Binder variants against a putative Nevskiaceae phosphoesterase

The target is a putative phosphoesterase from Nevskiaceae. The site lies on strands and loops near its C-terminus, where leucine and methionine side chains sit among arginines and aspartates.

Target sequence: MLDPTQTLDVALAGESVRLDARRALYWPRRRTLIVADVHLGKDSVFRRAGVAVPSGSTGDDLARLAALLLDHGAERLLVLGDLFHARLVADEPWFADMDRFRRQHASLRIDVVRGNHDRIDGVPAAWQLNWREEPADEPPFVLMHDATAPRSITTGYALGGHLHPVLNLTSTRDRLRLPVFWLRQDHAVLPSFGGFTGGHPIEAVDGDRVIGIAGDRLMALPNRRR

The binder is a helical miniprotein of 89 residues, with this starting sequence: GLKEKKEKAKKLEAKVEDLSEESYKEFEADPGSPDLMLDVSLTVKFAIIIEKFIYSEPFTKKDKKSLDKIKNSDKKELASYEKEFQNIL

Predicted structure:
Amino acid sequence: MLDPTQTLDVALAGESVRLDARRALYWPRRRTLIVADVHLGKDSVFRRAGVAVPSGSTGDDLARLAALLLDHGAERLLVLGDLFHARLVADEPWFADMDRFRRQHASLRIDVVRGNHDRIDGVPAAWQLNWREEPADEPPFVLMHDATAPRSITTGYALGGHLHPVLNLTSTRDRLRLPVFWLRQDHAVLPSFGGFTGGHPIEAVDGDRVIGIAGDRLMALPNRRR
Amino acid sequence: GLKEKKEKAKKLEAKVEDLSEESYKEFEADPGSPDLMLDVSLTVKFAIIIEKFIYSEPFTKKDKKSLDKIKNSDKKELASYEKEFQNIL
């Protein structure tokens, strides 16, 4: 059941979509859950280097995806690039988590928009990932990894990730940095789904809609000039 | 055990998130107030820190500084919740 404090319905290019504080965008007309920058396998890379992992485990990220798919009734998962954190190493413990996720969602269609640096070799065929090249048209949207990349002949509203957008709220007393959905005139940039990212500070202009993620809640950030 | 502690932390996180929403509504009404912005910042940071505990993520130096500010907050509810969090740890 969707918690009304965790979701927000918005219109993008006339299409109704649902933002979710768990860092996902649901597209009801296509029954599609959209995420960006999942970075599966991040915890294994940092564990080998002896570095503390700043975000949840791969299993926790997959459980969050499963909950999102169920809660929204999604029939498709669409990843806007960076599904994996690094080159795949066979027999990593998290492969078992992904194998289980795939079996538990056997009929789920999983589409991944391939970025310039994505590597497909070594991906188990059993995971049944459908790779897409950007730009990929799904009207009214154009699916991108980097929504700001040149696409001179494509006229749709671009959806992307890659940037890991954050908003800084600053005063003389303190500073707060929030991941955001950055909804602009001709494109939207999703926050990183995975918890481990530095993020790119944005500077919103008039006409932008910035929806911040504070813990498990959404905060619509209106124009402060009033 | 650890499972029980995480369940207590989830309940505390919900209280902190409710406080965060209240603090944001106050800030939205007077966005020039540094004190109200501080309240928003600390409640949001606290919720994130509790979530790190729930998911067994390590605390950073910034997290520890935030917990010190939260402990010493003039907002009594926030300081009380920080004490509750320490008892969970």

All structures and binding outcomes here are computed predictions, not experimental observations.

At the start, binder helix 1 lies along target residues Asp216 to Leu221. Helix 2 crosses the target stretch from Leu169 to Leu176, and helix 3 reaches target Asp174. Residues numbered above 89 belong to the target, and lower numbers belong to the binder unless marked otherwise. Each trial alters the running best, which is initially the starting design.

1. Is the Ser41Ile/Glu51Gln variant worth synthesizing for tighter binding? Likely so, as it is predicted to bind better. On helix 2, Ser41 hydrogen-bonds to target Asp174. Isoleucine gives up that bond but lies against Leu169, Thr170, Asp174, Arg175 and Leu176, a patch whose leucines suit a hydrophobic side chain. Farther along the helix, Glu51 only grazes Gly215, whereas glutamine hydrogen-bonds to Asp216 and to the backbone of Ala214 and Asp216. It also removes a negative charge near that aspartate. The pose shifts as well, and neither substitution can take the credit alone. Both carry forward.

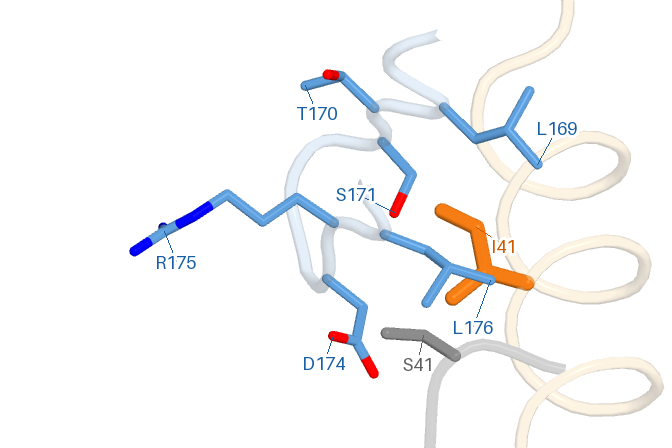
Ser41Ile is shown with target residues Leu169, Thr170, Ser171, Asp174, Arg175 and Leu176 in blue, the old side chain in gray and the new one in orange. The close-ups each come from a single predicted structure, whose polar contacts are dashed; a bond that most other predictions lack is treated as absent in the text.

2. Does Ser56Gly leave binding better or worse than the running best? Neither, as predicted binding is about equal. This loop position makes no lasting contact with the target as either serine or glycine, which probably explains the tolerance. Ser56 stays.

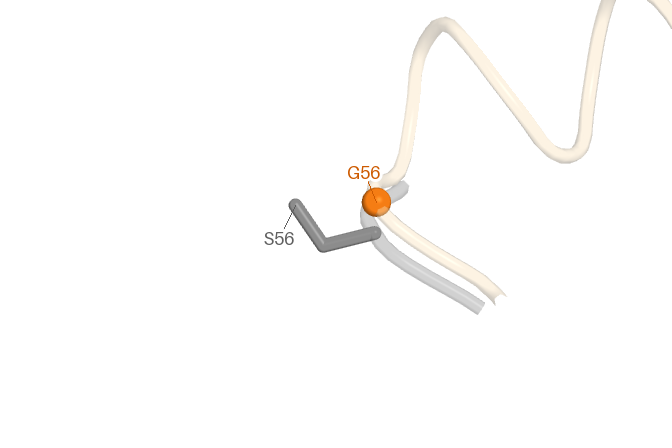
Ser56Gly is shown with no target residue near enough to draw.

3. What verdict does Pro31Glu/Gln51Tyr earn? Strongly unfavourable, with predicted binding falling sharply. In the running best, Pro31 sits in a loop and brushes target Arg224, while Gln51 hydrogen-bonds to Ala214 and Asp216. The variant cannot be placed reliably on the target, so its contacts are unknown. A bulky tyrosine may disrupt those bonds, or losing proline may loosen the loop, but the effects cannot be separated. Neither substitution is kept.

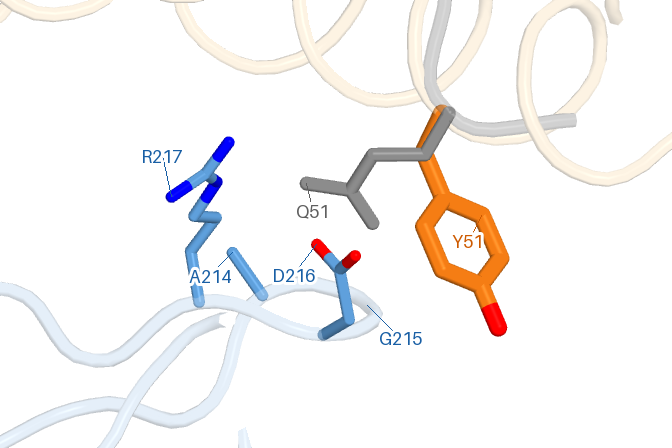
Gln51Tyr is overlaid on the earlier design's pose, beside target Ala214, Gly215, Asp216 and Arg217.

4. Would the Pro34Ser variant outcompete the running best? No, it is predicted to lose by a wide margin. Pro34, at the beginning of helix 2, only skims target Ser171 and Thr172, and the serine variant has no dependable binding pose. Such light contacts do not explain so large a loss. Pro34 stays.

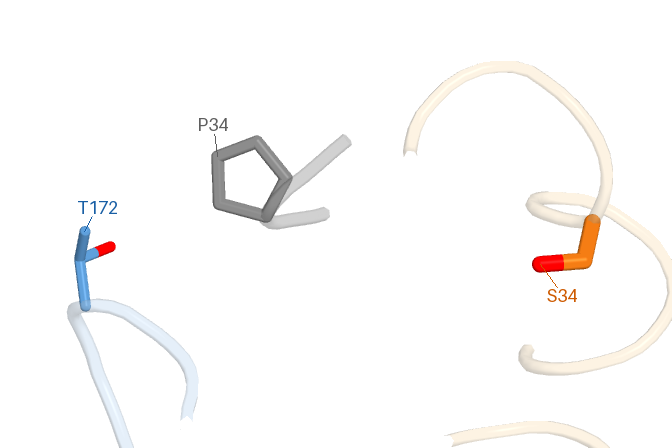
Pro34Ser is overlaid on the earlier design's pose, beside target Thr172.

5. Is Ile41Val worth making if the goal is a tighter complex? No, it is expected to bind worse. Valine still meets target Leu169, Asp174, Arg175 and Leu176 but no longer reaches Thr170, which binder Met37 now touches. With one carbon fewer, valine probably fills this space less completely. Ile41 stays.

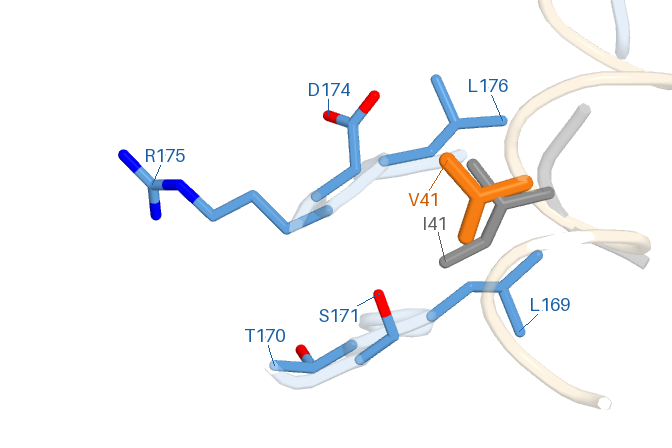
Ile41Val is shown among target Leu169, Thr170, Ser171, Asp174, Arg175 and Leu176.

6. Is binding better or worse with Tyr24Trp? Neither, as the two designs are predicted to be about level. Tyr24, on helix 1, rests against target Leu221 and Pro222, and the larger tryptophan also reaches Leu169. Among other changes, binder Gln51 loses its contact with Gly215 and a hydrogen bond to Asp216, so gains and losses may cancel. The running best is unchanged.

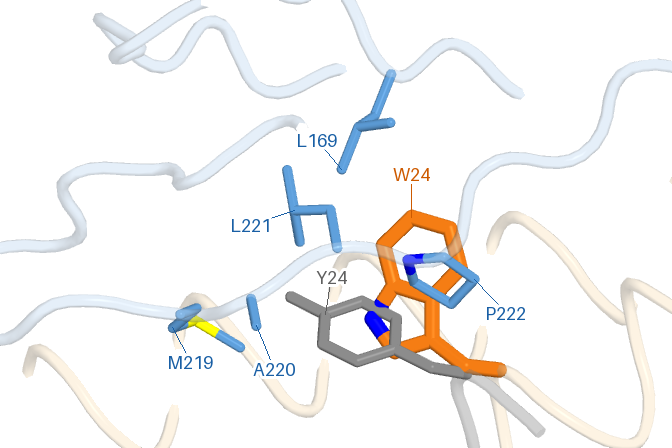
Tyr24Trp is shown with target Leu169, Met219, Ala220, Leu221 and Pro222.

7. What is the verdict on Tyr55Lys? Favourable, with predicted binding going up. At the end of helix 2, Tyr55 touches target Asp216 and hydrogen-bonds to it. Lysine keeps the contact and forms a salt bridge, although binder Gln51 loses a hydrogen bond to the same aspartate. An unfavourable approach between binder Glu13 and Asp216 also disappears. This acidic spot plausibly prefers a less bulky, more polar partner than tyrosine. Lys55 carries forward.

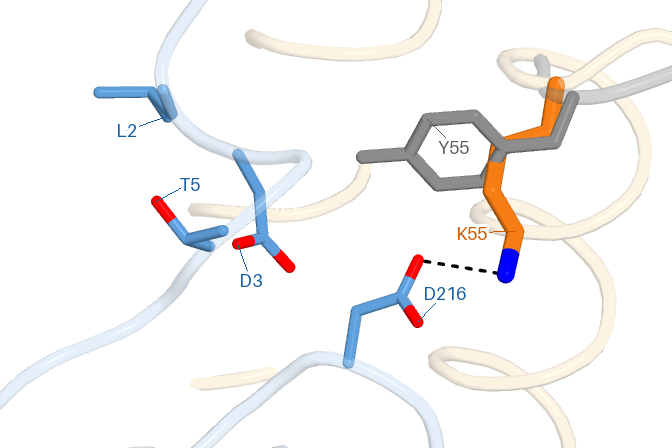
Tyr55Lys is shown with the target residues Leu2, Asp3, Thr5 and Asp216.

8. Would Ile41Arg beat the running best in a contest for the target? No, its predicted binding is far worse. Isoleucine covers the patch around target Leu169 and Leu176, while no trustworthy pose emerges with arginine. A long, charged side chain probably fits poorly against these leucines and beside Arg175, even with Asp174 nearby. Ile41 stays.

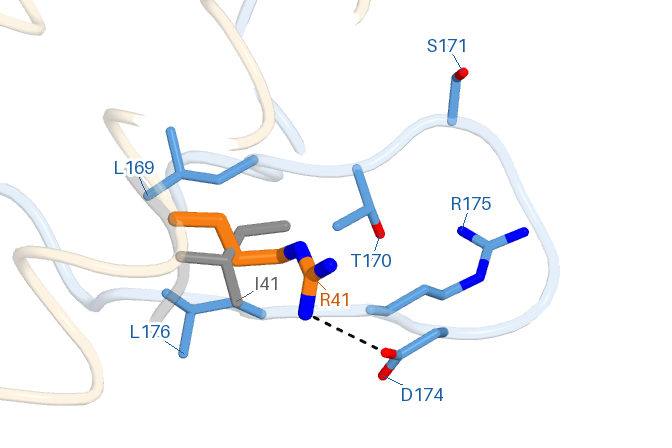
Ile41Arg is shown with target Leu169, Thr170, Ser171, Asp174, Arg175 and Leu176.

9. With Lys55 now in place, is Ile41Val worth synthesizing? No, the prediction is again weaker binding. Valine once more loses target Thr170 while keeping isoleucine's other neighbours. The same outcome in a second background supports the inference that it is too small here, and it is not kept.

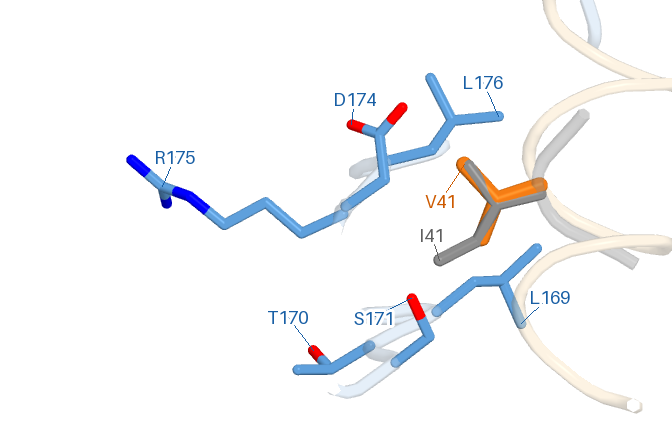
Ile41Val is shown beside target Leu169 to Ser171 and Asp174 to Leu176.

10. Does Tyr24Ala leave the binder better or worse at holding the target? Better, according to the prediction. Alanine gives up tyrosine's contact with target Leu221 but keeps Pro222. Elsewhere, binder Glu28 gains a hydrogen bond to the Asn223 backbone, Val40 meets Pro222, and Ala47 meets Met219. Removing the ring may let both helices settle more closely, which would also fit the lack of gain from tryptophan. Ala24 carries forward.

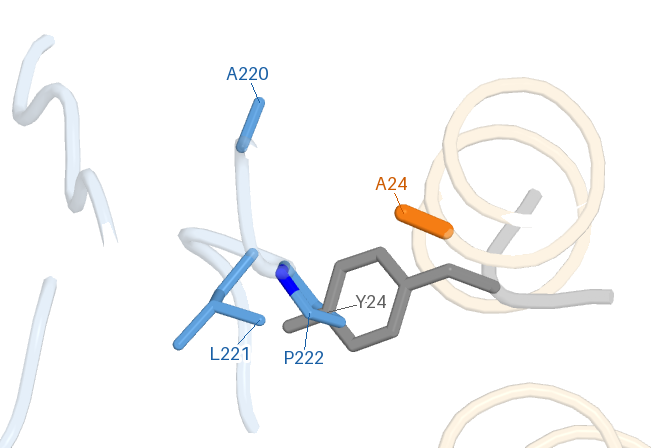
Tyr24Ala is shown with target Ala220, Leu221 and Pro222.

11. How should Lys69Tyr be judged? Unfavourably, since computed binding goes down. From helix 3, Lys69 forms a salt bridge with target Asp174 and a hydrogen bond to the Arg173 backbone. Tyrosine makes neither and scarcely reaches Arg173. Losing the flexible, positively charged side chain is the likely cost. Lys69 stays.

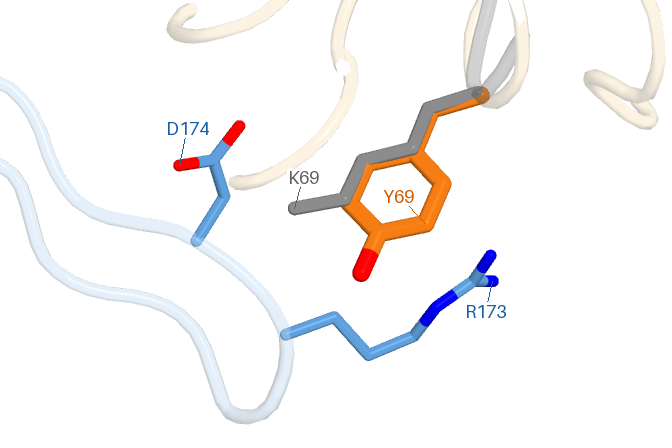
Lys69Tyr is shown with target Arg173 and Asp174.

12. Would the Ile41Met variant outcompete the running best? No, it is predicted to lose. Like valine, methionine retains target Leu169, Asp174, Arg175 and Leu176 but misses Thr170. Binder Met37 also loses contact with Ser171. Hydrophobic character alone seems insufficient, and isoleucine's combination of size and branching probably matters. Ile41 stays.

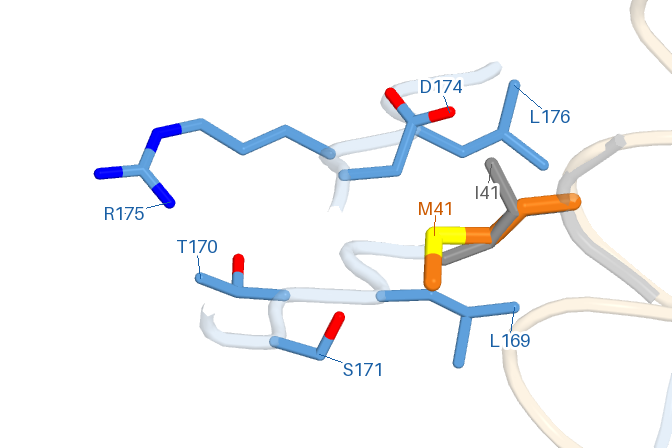
Ile41Met is shown among target Leu169, Thr170, Ser171, Asp174, Arg175 and Leu176.

13. Is Pro34Asp worth making for tighter binding? Likely so, as modelled binding improves. Where proline only brushes target Ser171, aspartate sits against Ser171 and Thr172, hydrogen-bonds to the side chain and backbone of Thr172, and forms a salt bridge with Arg173. Proline itself is therefore dispensable. Given serine's poor result, the carboxylate's reach and charge probably matter more than polarity alone. Asp34 carries forward.

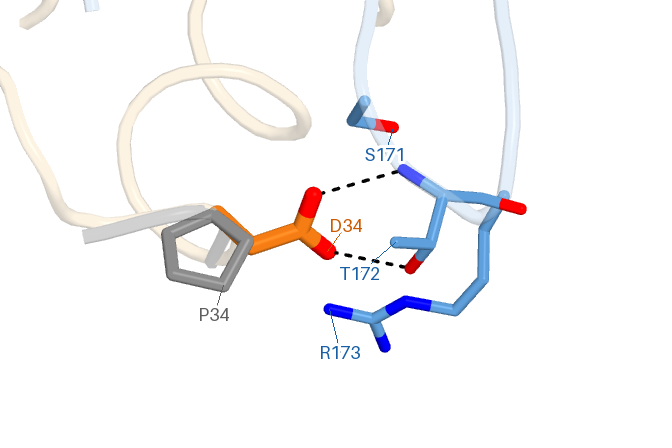
Pro34Asp is shown with target Ser171, Thr172 and Arg173.

14. Does Ser20Phe leave the binder holding the target more or less tightly than the running best? More tightly, the prediction says. Ser20, on helix 1, makes only glancing contact with target Met219, whereas phenylalanine lies across Met219, Ala220 and Leu221. Binder Glu17 gains contact with Met219 as Ala47 loses it. The ring plausibly covers a hydrophobic surface that serine leaves exposed. Phe20 carries forward.

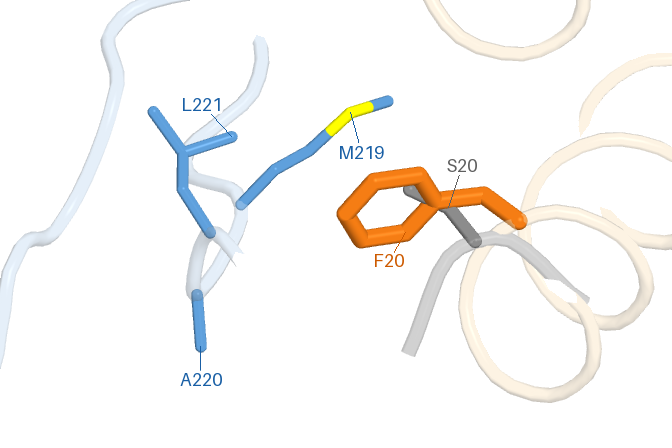
Ser20Phe is shown with target Met219, Ala220 and Leu221.

15. What verdict does Lys55His receive? Neutral, with predicted binding essentially flat. Histidine stays against target Asp216 and trades the salt bridge for a hydrogen bond, so the bridge appears not to be essential. Tyrosine also hydrogen-bonds here yet ranks below lysine, a difference these contacts do not fully explain. Lys55 stays.

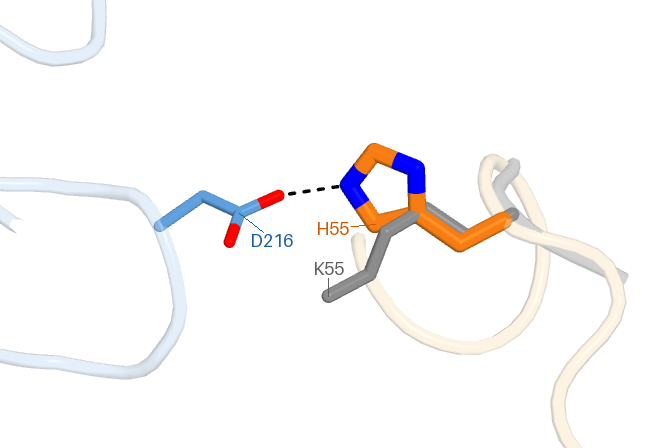
Lys55His is shown with target Asp216.

The best design overall carries Ser20Phe/Tyr24Ala/Pro34Asp/Ser41Ile/Glu51Gln/Tyr55Lys. It is predicted to bind far better than the starting design, and its interface is modelled with confidence.

Final sequence: GLKEKKEKAKKLEAKVEDLFEESAKEFEADPGSDDLMLDVILTVKFAIIIQKFIKSEPFTKKDKKSLDKIKNSDKKELASYEKEFQNIL

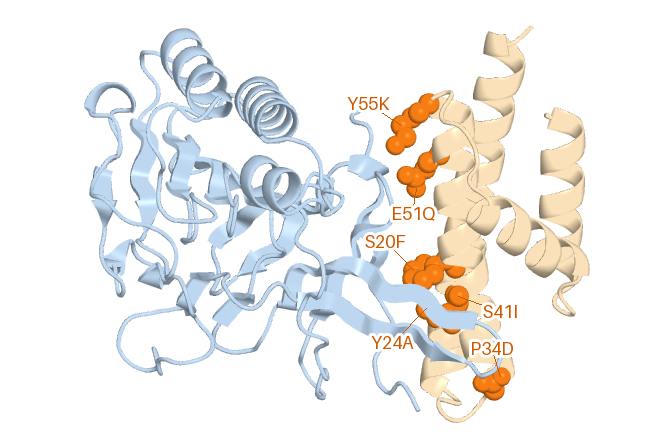
The whole final complex is shown with the target in pale blue, the binder in pale orange and the side chains that differ from the start as orange spheres.

For this target, the predictions favour a closely fitted hydrophobic centre. Binder Ile41 suits the patch around target Leu169 and Leu176, with Met37 and Val44 alongside, and aromatic Phe20 suits the stretch from Met219 to Leu221. One helical turn from Phe20, a small alanine is preferred at position 24, facing Pro222.

Around that centre, they favour matched polar partners. Binder Asp34 hydrogen-bonds to target Thr172, while in the final model the salt bridge to Arg173 comes from Asp35. Lys45 and Lys69 pair with Asp174, and Glu13 and Glu17 with Arg217. Lysine or histidine at position 55 serves Asp216. Gln51 bonds to the nearby target backbone, though its separate contribution is untested.

The predictions argue against valine, methionine and especially arginine at binder position 41, serine at 34, large rings at 24, and tyrosine at 55 or 69. They also disfavour the Pro31Glu/Gln51Tyr combination.